# Fitting an antibody Fv to a charged loop of a peptidoglycan binding-like domain

An arginine on a loop of the target, a peptidoglycan binding-like domain-containing protein from Hyphomicrobiaceae, faces a cluster of acidic side chains on the starting antibody.

Target: MPCRPGSGPVEVCDGPPIRSNLRRGDNNDQVKTLQCTLKTYYGADLEVDGDFGRGTQAAVRAFQKKNGLSADGVVGNKTLEALL

Starting Fv: VH: EVQLQQSGPELVQPGASVKISCKTSGYTGTYKQYHWVKQSHGKSLEWIGGIDAEDDKASYKQSFKDKATLTVDKSSSTAYMELNSLTSEDSAVYYCATSSKAYWGQGTLVTVSA VL: DILLTQSPAILSVSPGERVSFSCRASQSVINRLHWFQQRINGSPRLLIEYASILKSGIPSRFSGSGSGTDFTLTINSVESEDIADYYCQQDESEVLTFGSGTKLEIK

Modelled complex:
Amino acid sequence: MPCRPGSGPVEVCDGPPIRSNLRRGDNNDQVKTLQCTLKTYYGADLEVDGDFGRGTQAAVRAFQKKNGLSADGVVGNKTLEALL
Amino acid sequence: EVQLQQSGPELVQPGASVKISCKTSGYTGTYKQYHWVKQSHGKSLEWIGGIDAEDDKASYKQSFKDKATLTVDKSSSTAYMELNSLTSEDSAVYYCATSSKAYWGQGTLVTVSA
Amino acid sequence: DILLTQSPAILSVSPGERVSFSCRASQSVINRLHWFQQRINGSPRLLIEYASILKSGIPSRFSGSGSGTDFTLTINSVESEDIADYYCQQDESEVLTFGSGTKLEIK
């Protein structure tokens, strides 16, 4: 999944850009951005609560599988590149 | 505004147990992970363990595996740590935290008297 | 367990000076190295997460750098309110660890 066509920064999802390895147990505003991105642009059924739980982990793994990535549930550099 | 309120100070005798509470308020969701930290007088911070509130699974530093028991009551947004078989070496301030958000309880002083 | 070694144990500086705190990990923590401030009688306060991301509400004189095993916290111009202990902490491994801390004193 390449970057969104014709877009600058994602303006639909408020919050800081995702810049870090995010995974289950993380609780911060970057997780809110991740959850919003997965929900809005990739159809995940998530609450945007900033708390990386079981549901967020499953959504990341599903995204990773669909994009040919290791489905480890960790938003590292490869997953982040695919999201953006 | 998120706040973690811990139970008050404990003065106990050797061999006793204590259960420290950590109640979360001001958060619109339920925190999914809590951590507990020990700080002996004038010493650095030492991680005791953490608990995932979604599956009730706790992880412990090896040295605390037989000392501490972590639980969580999701309905009241309260995490608990029970310390057993207390000795003078357990006298410390104990904190709860959700470290990724910089939210820490105020600390609970546990004093084990001779 | 991942050992975090902080140096020096004590930094004694004058107001307005630039100071740096060192944290070295016994194995790579990638970018999962976080910095905390603890004032006397206070709870720890998160300053920097993920090596270099300044938390909202933390003064811009604080910054962090590094990756892998070598990390630095910097205060560009020390103020009297910065008197505190400073700790690094990693959560790359399942077992979280803290450094032994560096005490900042003002001359």
């Amino acid at each position: 999944m390449p970057c969104r066509p014709g877009s600058g920064p994602v303006e639909v999802c408020d919050g800081p850009p995702i810049r870090s390895n995010l995974r289950r147990g993380d609780n911060n505003d970057q997780v809110k951005t991740l959850q919003c991105t997965l929900k809005t642009y990739y159809g995940a059924d998530l609450e945007v609560d900033g708390d990386f739980g079981r549901g967020t982990q499953a959504a990341v793994r599903a995204f990773q599988k669909k994009n040919g990535l290791s489905a480890d549930g960790v938003v590292g550099n490869k997953t982040l590149e695919a999201l953006l | 505004e998120v706040q973690l309120q811990q139970s008050g100070p404990e003065l106990v005798q050797p061999g006793a147990s204590v259960k420290i509470s950590c109640k979360t308020s001001g958060y619109t969701g339920t925190y999914k992970q809590y951590h507990w930290v020990k700080q002996s007088h004038g010493k650095s911070l030492e991680w005791i363990g953490g608990i995932d509130a979604e599956d009730d699974k706790a992880s412990y530093k090896q040295s605390f595996k037989d000392k501490a028991t972590l639980t969580v009551d999701k309905s009241s947004s309260t995490a608990y740590m029970e310390l057993n078989s207390l000795t003078s070496e357990d006298s410390a301030v104990y904190y709860c935290a959700t470290s990724s958000k910089a939210y820490w309880g105020q600390g609970t002083l546990v004093t084990v008297s001779a | 367990d991942i050992l975090l070694t902080q140096s020096p144990a004590i930094l004694s500086v004058s107001p307005g000076e630039r100071v740096s705190f060192s944290c070295r990990a016994s194995q790579s923590v990638i970018n999962r190295l976080h910095w905390f401030q603890q004032r006397i009688n206070g709870s720890p306060r998160l300053l920097i997460e993920y090596a270099s991301i300044l938390k909202s509400g933390i003064p811009s004189r604080f910054s962090g750098s590094g990756s892998g095993t070598d990390f630095t916290l910097t205060i560009n111009s020390v103020e009297s309110e910065d008197i505190a202990d400073y700790y690094c902490q990693q959560d790359e491994s399942e077992v979280l660890t803290f450094g032994s801390g560096t005490k900042l004193e003002i001359k």

That arginine is R24. Binder residues always carry VH or VL, while unlabelled residues belong to the target, and numbering is sequential along each chain. Nothing here has been made or tested: structures and binding effects are all predicted. Each candidate is built from, and compared with, the parent sequence, the best design so far.

## VH D52→P and VH S100→V

VH D52→P with VH S100→V is a large predicted loss for binding. In the parent sequence, VH D52 in CDR-H2 forms a salt bridge with R24, and VH S100 in CDR-H3 rests against N27. The candidate cannot be placed reliably on the target. Both replacements remove polar groups, and either could be responsible.

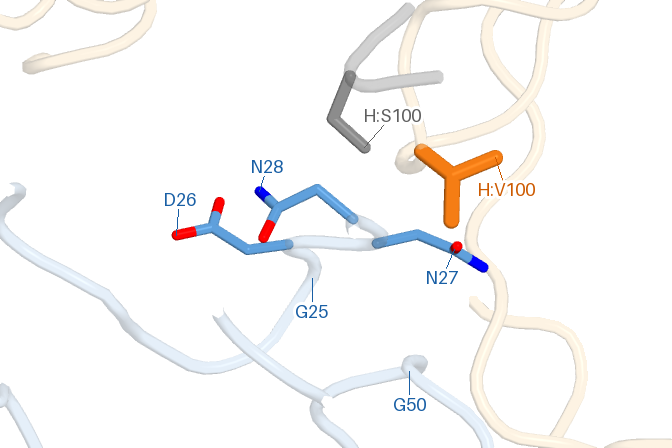
VH S100→V near G25, D26 and N27, with the old side chain gray, the new one orange and target residues blue. Each close-up shows one of several predicted models, with close polar atoms joined by dashes; some don't hold up in repeat predictions, and the text doesn't count them.

## VH K101→F

With VH K101→F, the modelled association seems to improve. Neither side chain at this CDR-H3 position touches the target consistently, but nearby VH S99 now meets N27 and hydrogen-bonds to D51. The effect may be indirect, through the shape of the binder's loop. The replacement is kept.

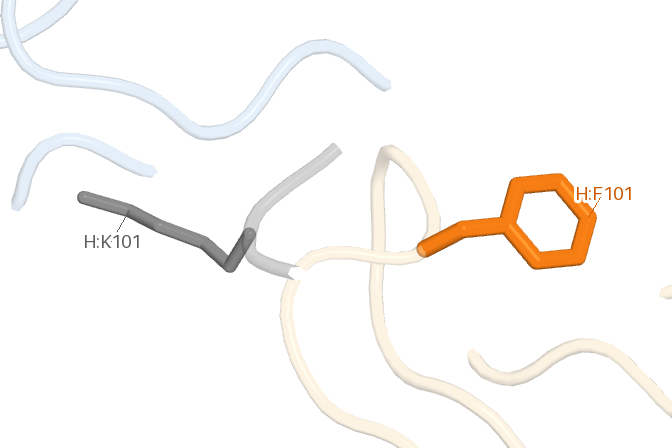
VH K101→F, with no target residue close enough to draw.

## VH Q33→T and VL N31→D

VH Q33→T and VL N31→D together yield a tighter predicted binder, and both carry forward. In CDR-H1, VH Q33 grazes R24 and G25, and threonine grazes only G25. In CDR-L1, VL N31 brushes S20 and N21, whereas aspartate settles against N21 and hydrogen-bonds to its backbone, a role suited to a carboxylate.

Elsewhere, VH D55 gains a salt bridge with R24, VL I30 meets N21, and VL E49 hydrogen-bonds to N28. Neither replacement can be credited alone.

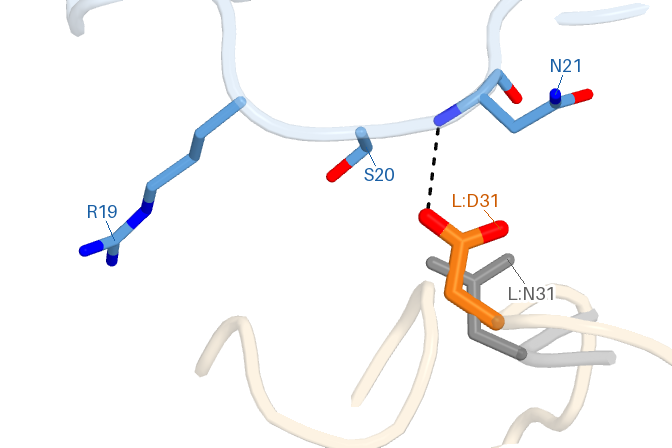
VL N31→D beside R19, S20 and N21.

## VH A53→V and VL I53→V

VH A53→V with VL I53→V is predicted to strengthen binding. The VH position, in CDR-H2, has no lasting target contact before or after. In CDR-L2, VL I53 lies against R19, while the shorter valine only skims R19, S20 and Q30. VH D55 gains a salt bridge with R54, which may explain the benefit, though its cause is not isolated. Both valines join the parent sequence.

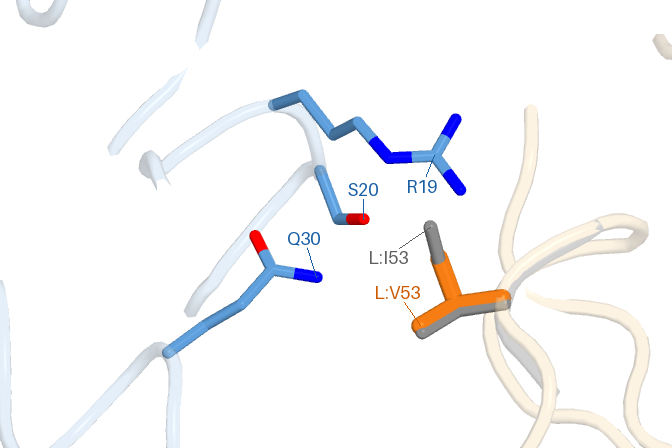
VL I53→V near R19, S20 and Q30.

## VH Y27→F and VH T33→V

When VH Y27→F and VH T33→V are applied, binding is expected to weaken. Each removes a hydroxyl from CDR-H1. VH position 27 still lacks stable target contact, VH position 33 still grazes G25, and VH K32 adds contact with G53. These contacts do not explain the loss.

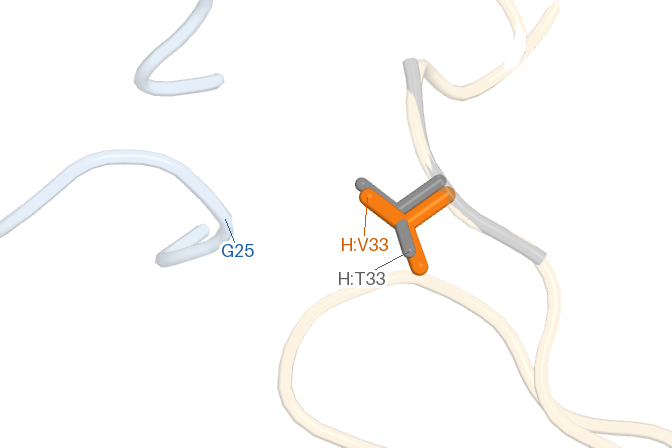
VH T33→V beside G25.

## VH Y31→A and VL E49→M

Modelling VH Y31→A with VL E49→M suggests much poorer binding. VH Y31 in CDR-H1 lightly touches N27 and D51, and alanine reaches only D51. In the framework, methionine keeps the packing of VL E49 against N28 but loses its hydrogen bond.

VL I30 and VL D31 also stop packing against N21. New hydrogen bonds from VH Y27 and VH S100 apparently cannot compensate.

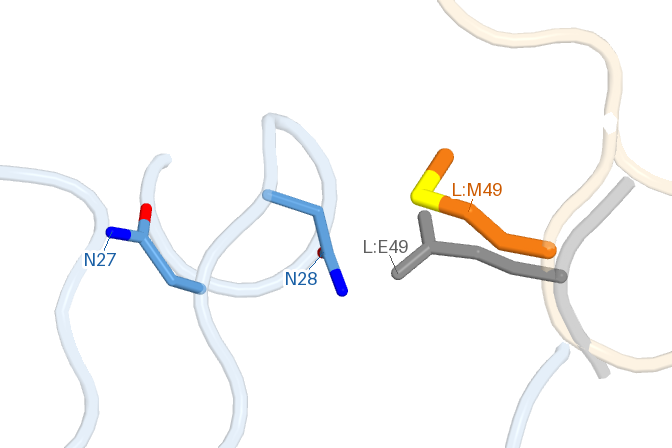
VL E49→M near N27 and N28.

## VL D31→E

VL D31→E is a large loss for computed binding. Glutamate keeps the charge but gives up the packing and backbone hydrogen bond at N21, merely brushing R19 and S20. Other contacts rearrange, and the salt bridge from VH D55 to R54 disappears. Since glutamate is just one methylene longer, the reach of the carboxylate probably matters here.

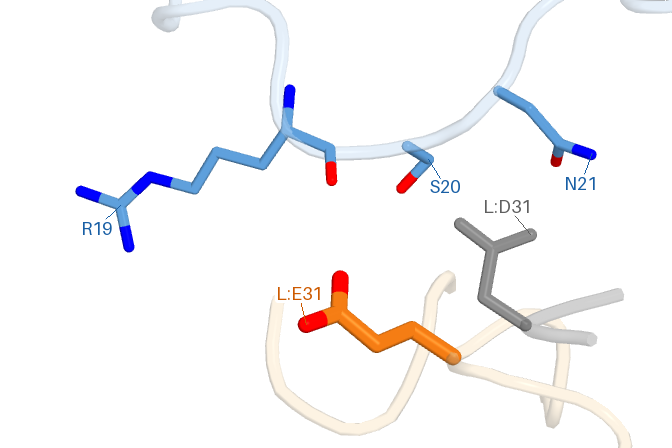
VL D31→E alongside R19, S20 and N21.

## VL Y50→M

With VL Y50→M, the predicted association seems to deteriorate sharply. This CDR-L2 tyrosine lies against S20 and L22 and hydrogen-bonds to D26 and N28. Methionine only skims S20 and N21, and CDR-L1 loses contacts with N21. A flat ring tipped with a hydroxyl likely serves this partly polar surface in ways a flexible thioether cannot.

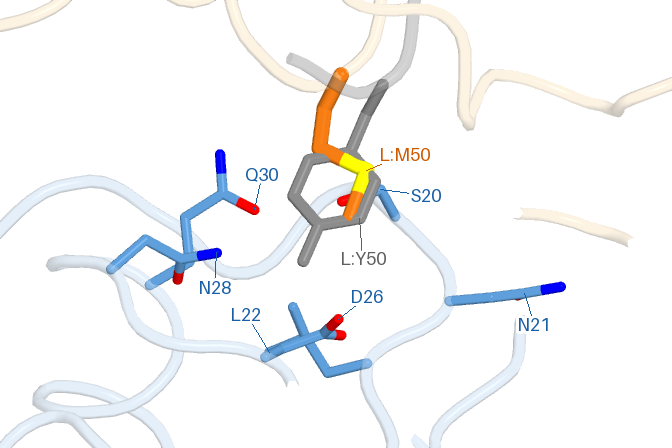
VL Y50→M among S20, L22, D26 and N28.

## VL S52→K

VL S52→K yields a binder predicted to be about equivalent to the parent sequence. This CDR-L2 serine scarcely reaches R19, and lysine makes no persistent contact, so there seems little to lose. Serine stays.

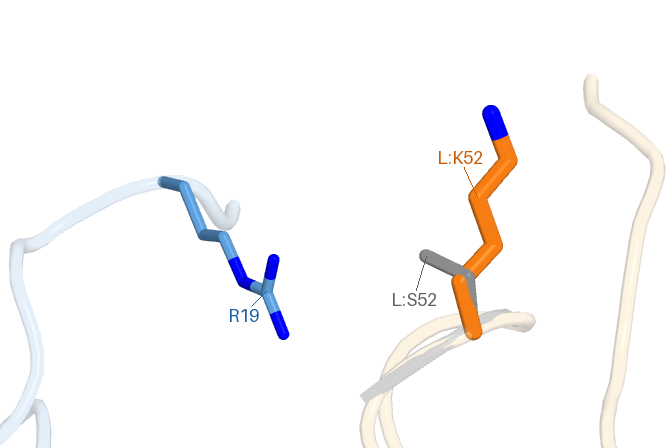
VL S52→K near R19.

## VH D52→N and VL Y50→Q

VH D52→N with VL Y50→Q is predicted to weaken binding greatly, and no dependable complex emerges. Asparagine resembles aspartate in shape but lacks the charge that pairs with R24. Glutamine can hydrogen-bond but has no ring to lay against S20 and L22. The two effects cannot be separated here.

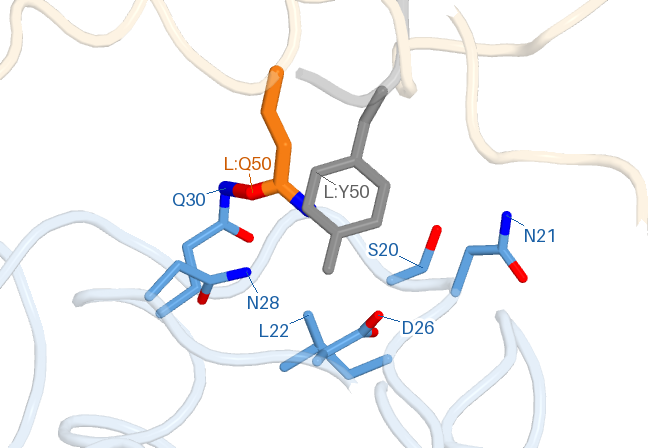
VL Y50→Q with S20, L22, D26 and N28.

## VL R32→T

When VL R32→T is applied, modelled binding should weaken severely. The CDR-L1 arginine hydrogen-bonds to the N21 backbone, forms a salt bridge with D26 and lies against R23 despite their shared charge. With threonine, the Fv finds no reliable placement. Arginine's reach and bonding apparently outweigh any repulsion from R23.

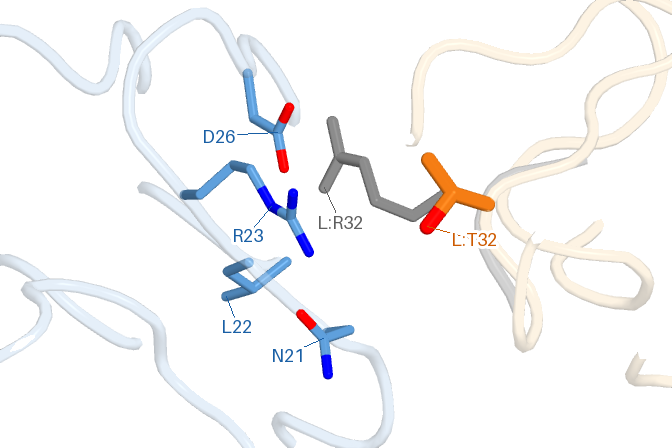
VL R32→T near N21, R23 and D26.

## VH K32→Y and VH D55→E

Evaluating VH K32→Y with VH D55→E suggests far poorer predicted binding. VH K32 in CDR-H1 forms a salt bridge with D49 and hydrogen-bonds with D51. Tyrosine trades these for packing along D51, F52 and G53. In CDR-H2, VH E55 preserves the salt bridges to R24 and R54.

The contacts of VH S99 with D51 and VL I30 with N21 also go. Removing a positive charge from an acidic patch is a plausible cause, though the glutamate may contribute.

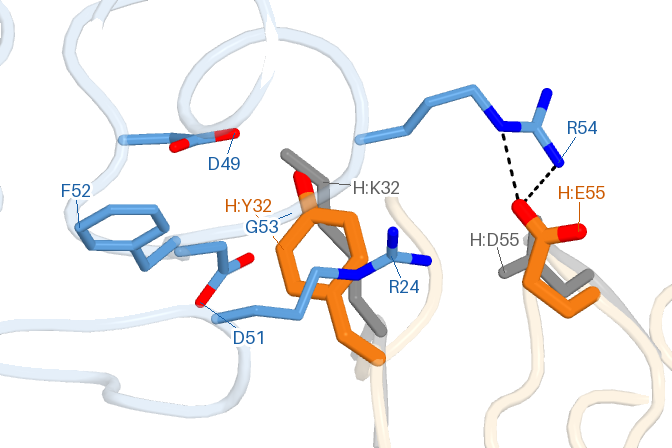
VH K32→Y and VH D55→E with R24, D49, D51 and R54.

## VH D52→G

VH D52→G is a major predicted loss for binding. Glycine gives up the salt bridge with R24, and the links of VH D55 to R54, VH S99 to D51 and VL I30 to N21 also vanish. This candidate isolates the position, and together with the proline and asparagine candidates it suggests that the carboxylate is needed.

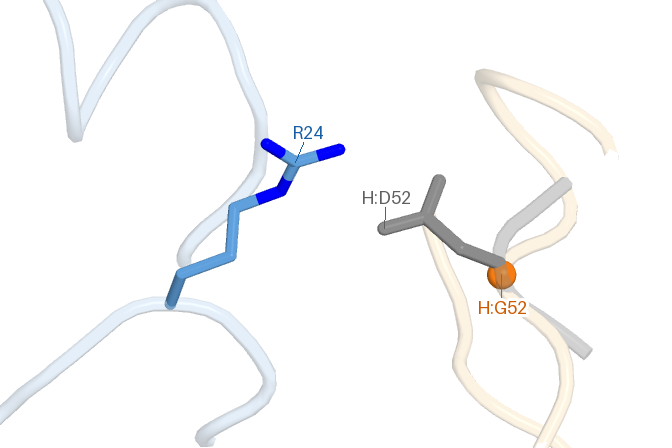
VH D52→G beside R24.

## VH S99→Q

With VH S99→Q, the computed association seems to deteriorate greatly. Like serine, glutamine at this CDR-H3 position meets N27 and hydrogen-bonds to D51. VH S100 even gains a bond to the G25 backbone. However, VH K32 loses its hydrogen bonds with D51, and VL E49 its packing against N28. The larger side chain may unsettle its neighbours.

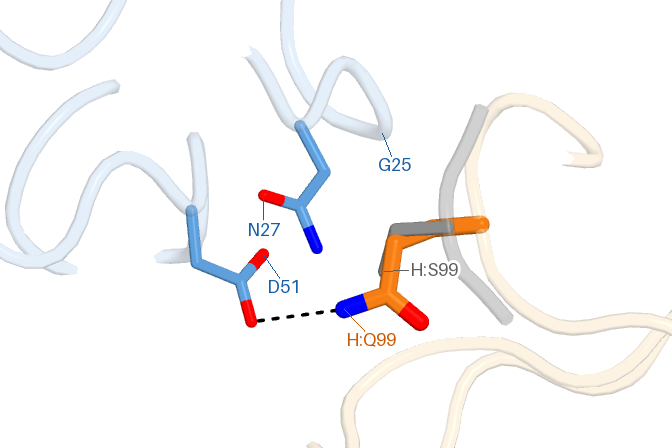
VH S99→Q among G25, N27 and D51.

## VL S52→E

VL S52→E yields predicted binding roughly equal to that of the parent sequence. Glutamate turns a glancing contact with R19 into a salt bridge, but the cost of shedding water may cancel the attraction. With neither charge offering a clear advantage, serine is retained.

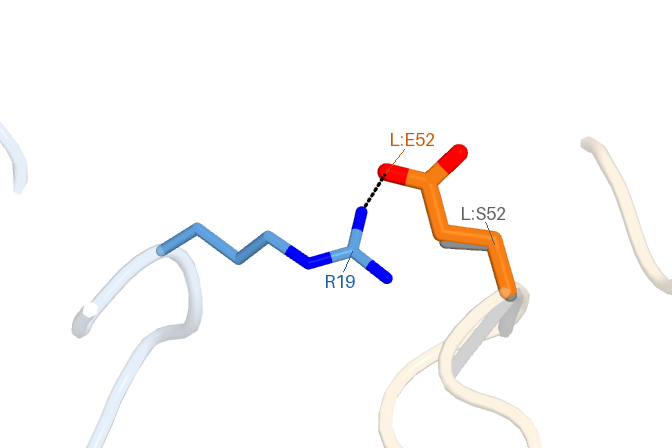
VL S52→E near R19.

## VH S99→G

VH S99→G is predicted to strengthen binding, and it enters the parent sequence. Glycine loses the hydrogen bond to D51 and only brushes N27. VH S100 gains a bond to the G25 backbone and VL E49 loses packing against N28, but both also happen with glutamine, so the contacts alone do not explain the gain. Small size or backbone freedom may help the loop settle.

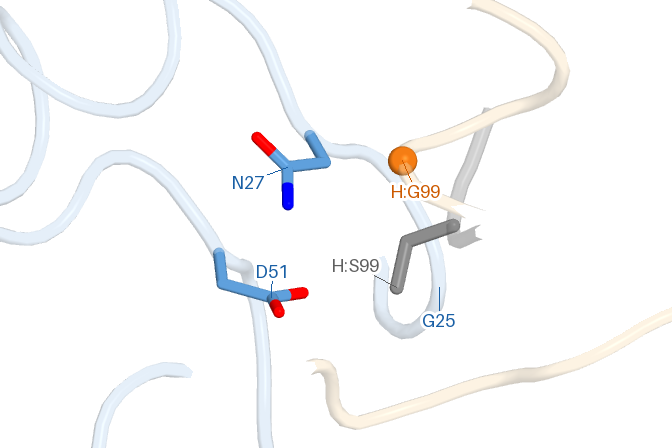
VH S99→G with G25, N27 and D51.

## VH S100→Y

When VH S100→Y is applied, binding is expected to weaken drastically. Serine nestles against N27 and hydrogen-bonds to the backbones of G25 and N27. Tyrosine exchanges all this for packing against D26. A small polar residue probably suits such a close approach, consistent with the earlier candidate carrying valine here.

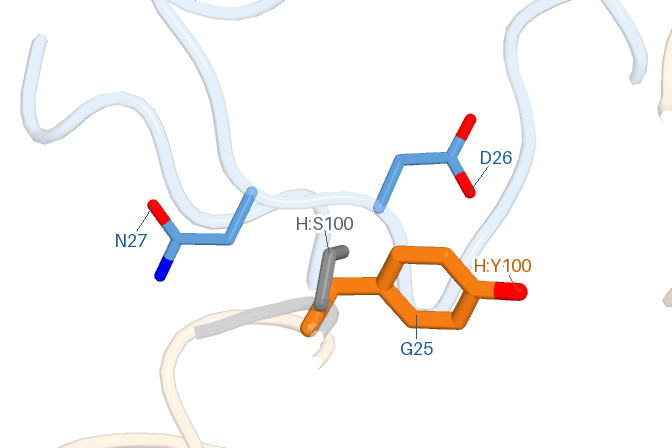
VH S100→Y beside G25, D26 and N27.

## VH E54→T and VL Y50→W

Modelling VH E54→T with VL Y50→W suggests much poorer binding, with no trustworthy arrangement of the complex. VH E54 in CDR-H2 forms a salt bridge with R24, lies against G53 and R54, and hydrogen-bonds with R54. Threonine lacks its charge and reach. Tryptophan is bulkier than VL Y50 and has no hydroxyl to offer D26 and N28. Either change could account for the result.

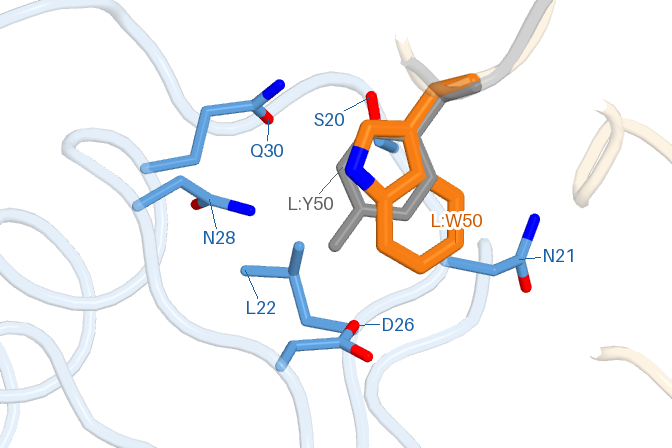
VL Y50→W among S20, L22, D26 and N28.

## The resulting Fv and what the target wants

The best design is the candidate that adds VH S99→G to VH Q33→T, VH A53→V, VH K101→F, VL N31→D and VL I53→V. It is predicted to bind far better than the starting Fv.

Final Fv: VH: EVQLQQSGPELVQPGASVKISCKTSGYTGTYKTYHWVKQSHGKSLEWIGGIDVEDDKASYKQSFKDKATLTVDKSSSTAYMELNSLTSEDSAVYYCATGSFAYWGQGTLVTVSA VL: DILLTQSPAILSVSPGERVSFSCRASQSVIDRLHWFQQRINGSPRLLIEYASVLKSGIPSRFSGSGSGTDFTLTINSVESEDIADYYCQQDESEVLTFGSGTKLEIK

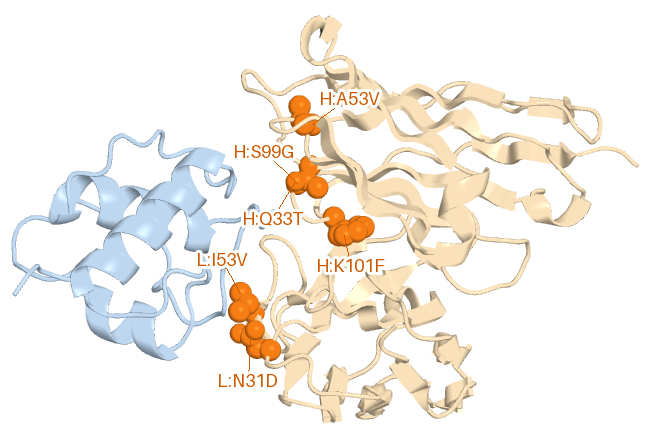
The whole final complex, with the target pale blue, the binder pale orange and side chains that differ from the start as orange spheres.

The predictions favor matching the target's charges patch by patch. Acidic VH D52, VH E54 and VH D55 gather around R24, with the latter two also reaching R54. Positive VH K32 faces D49 and D51, VL R32 pairs with D26, and acidic VL E92 pairs with R23.

They also favor particular shapes: tyrosine at VL 50 for combined packing and hydrogen bonding, a short aspartate at VL 31 against N21, and glycine and serine at VH 99 and VH 100 beside N27. VL E49 supplies a hydrogen bond to N28, while phenylalanine at VH 101 appears to help indirectly.

The models argue against removing the central charges, lengthening VL D31, replacing VL Y50 or adding bulk at VH 99 and VH 100. A charge of either sign at VL 52, on the edge of the site, brings no clear predicted benefit.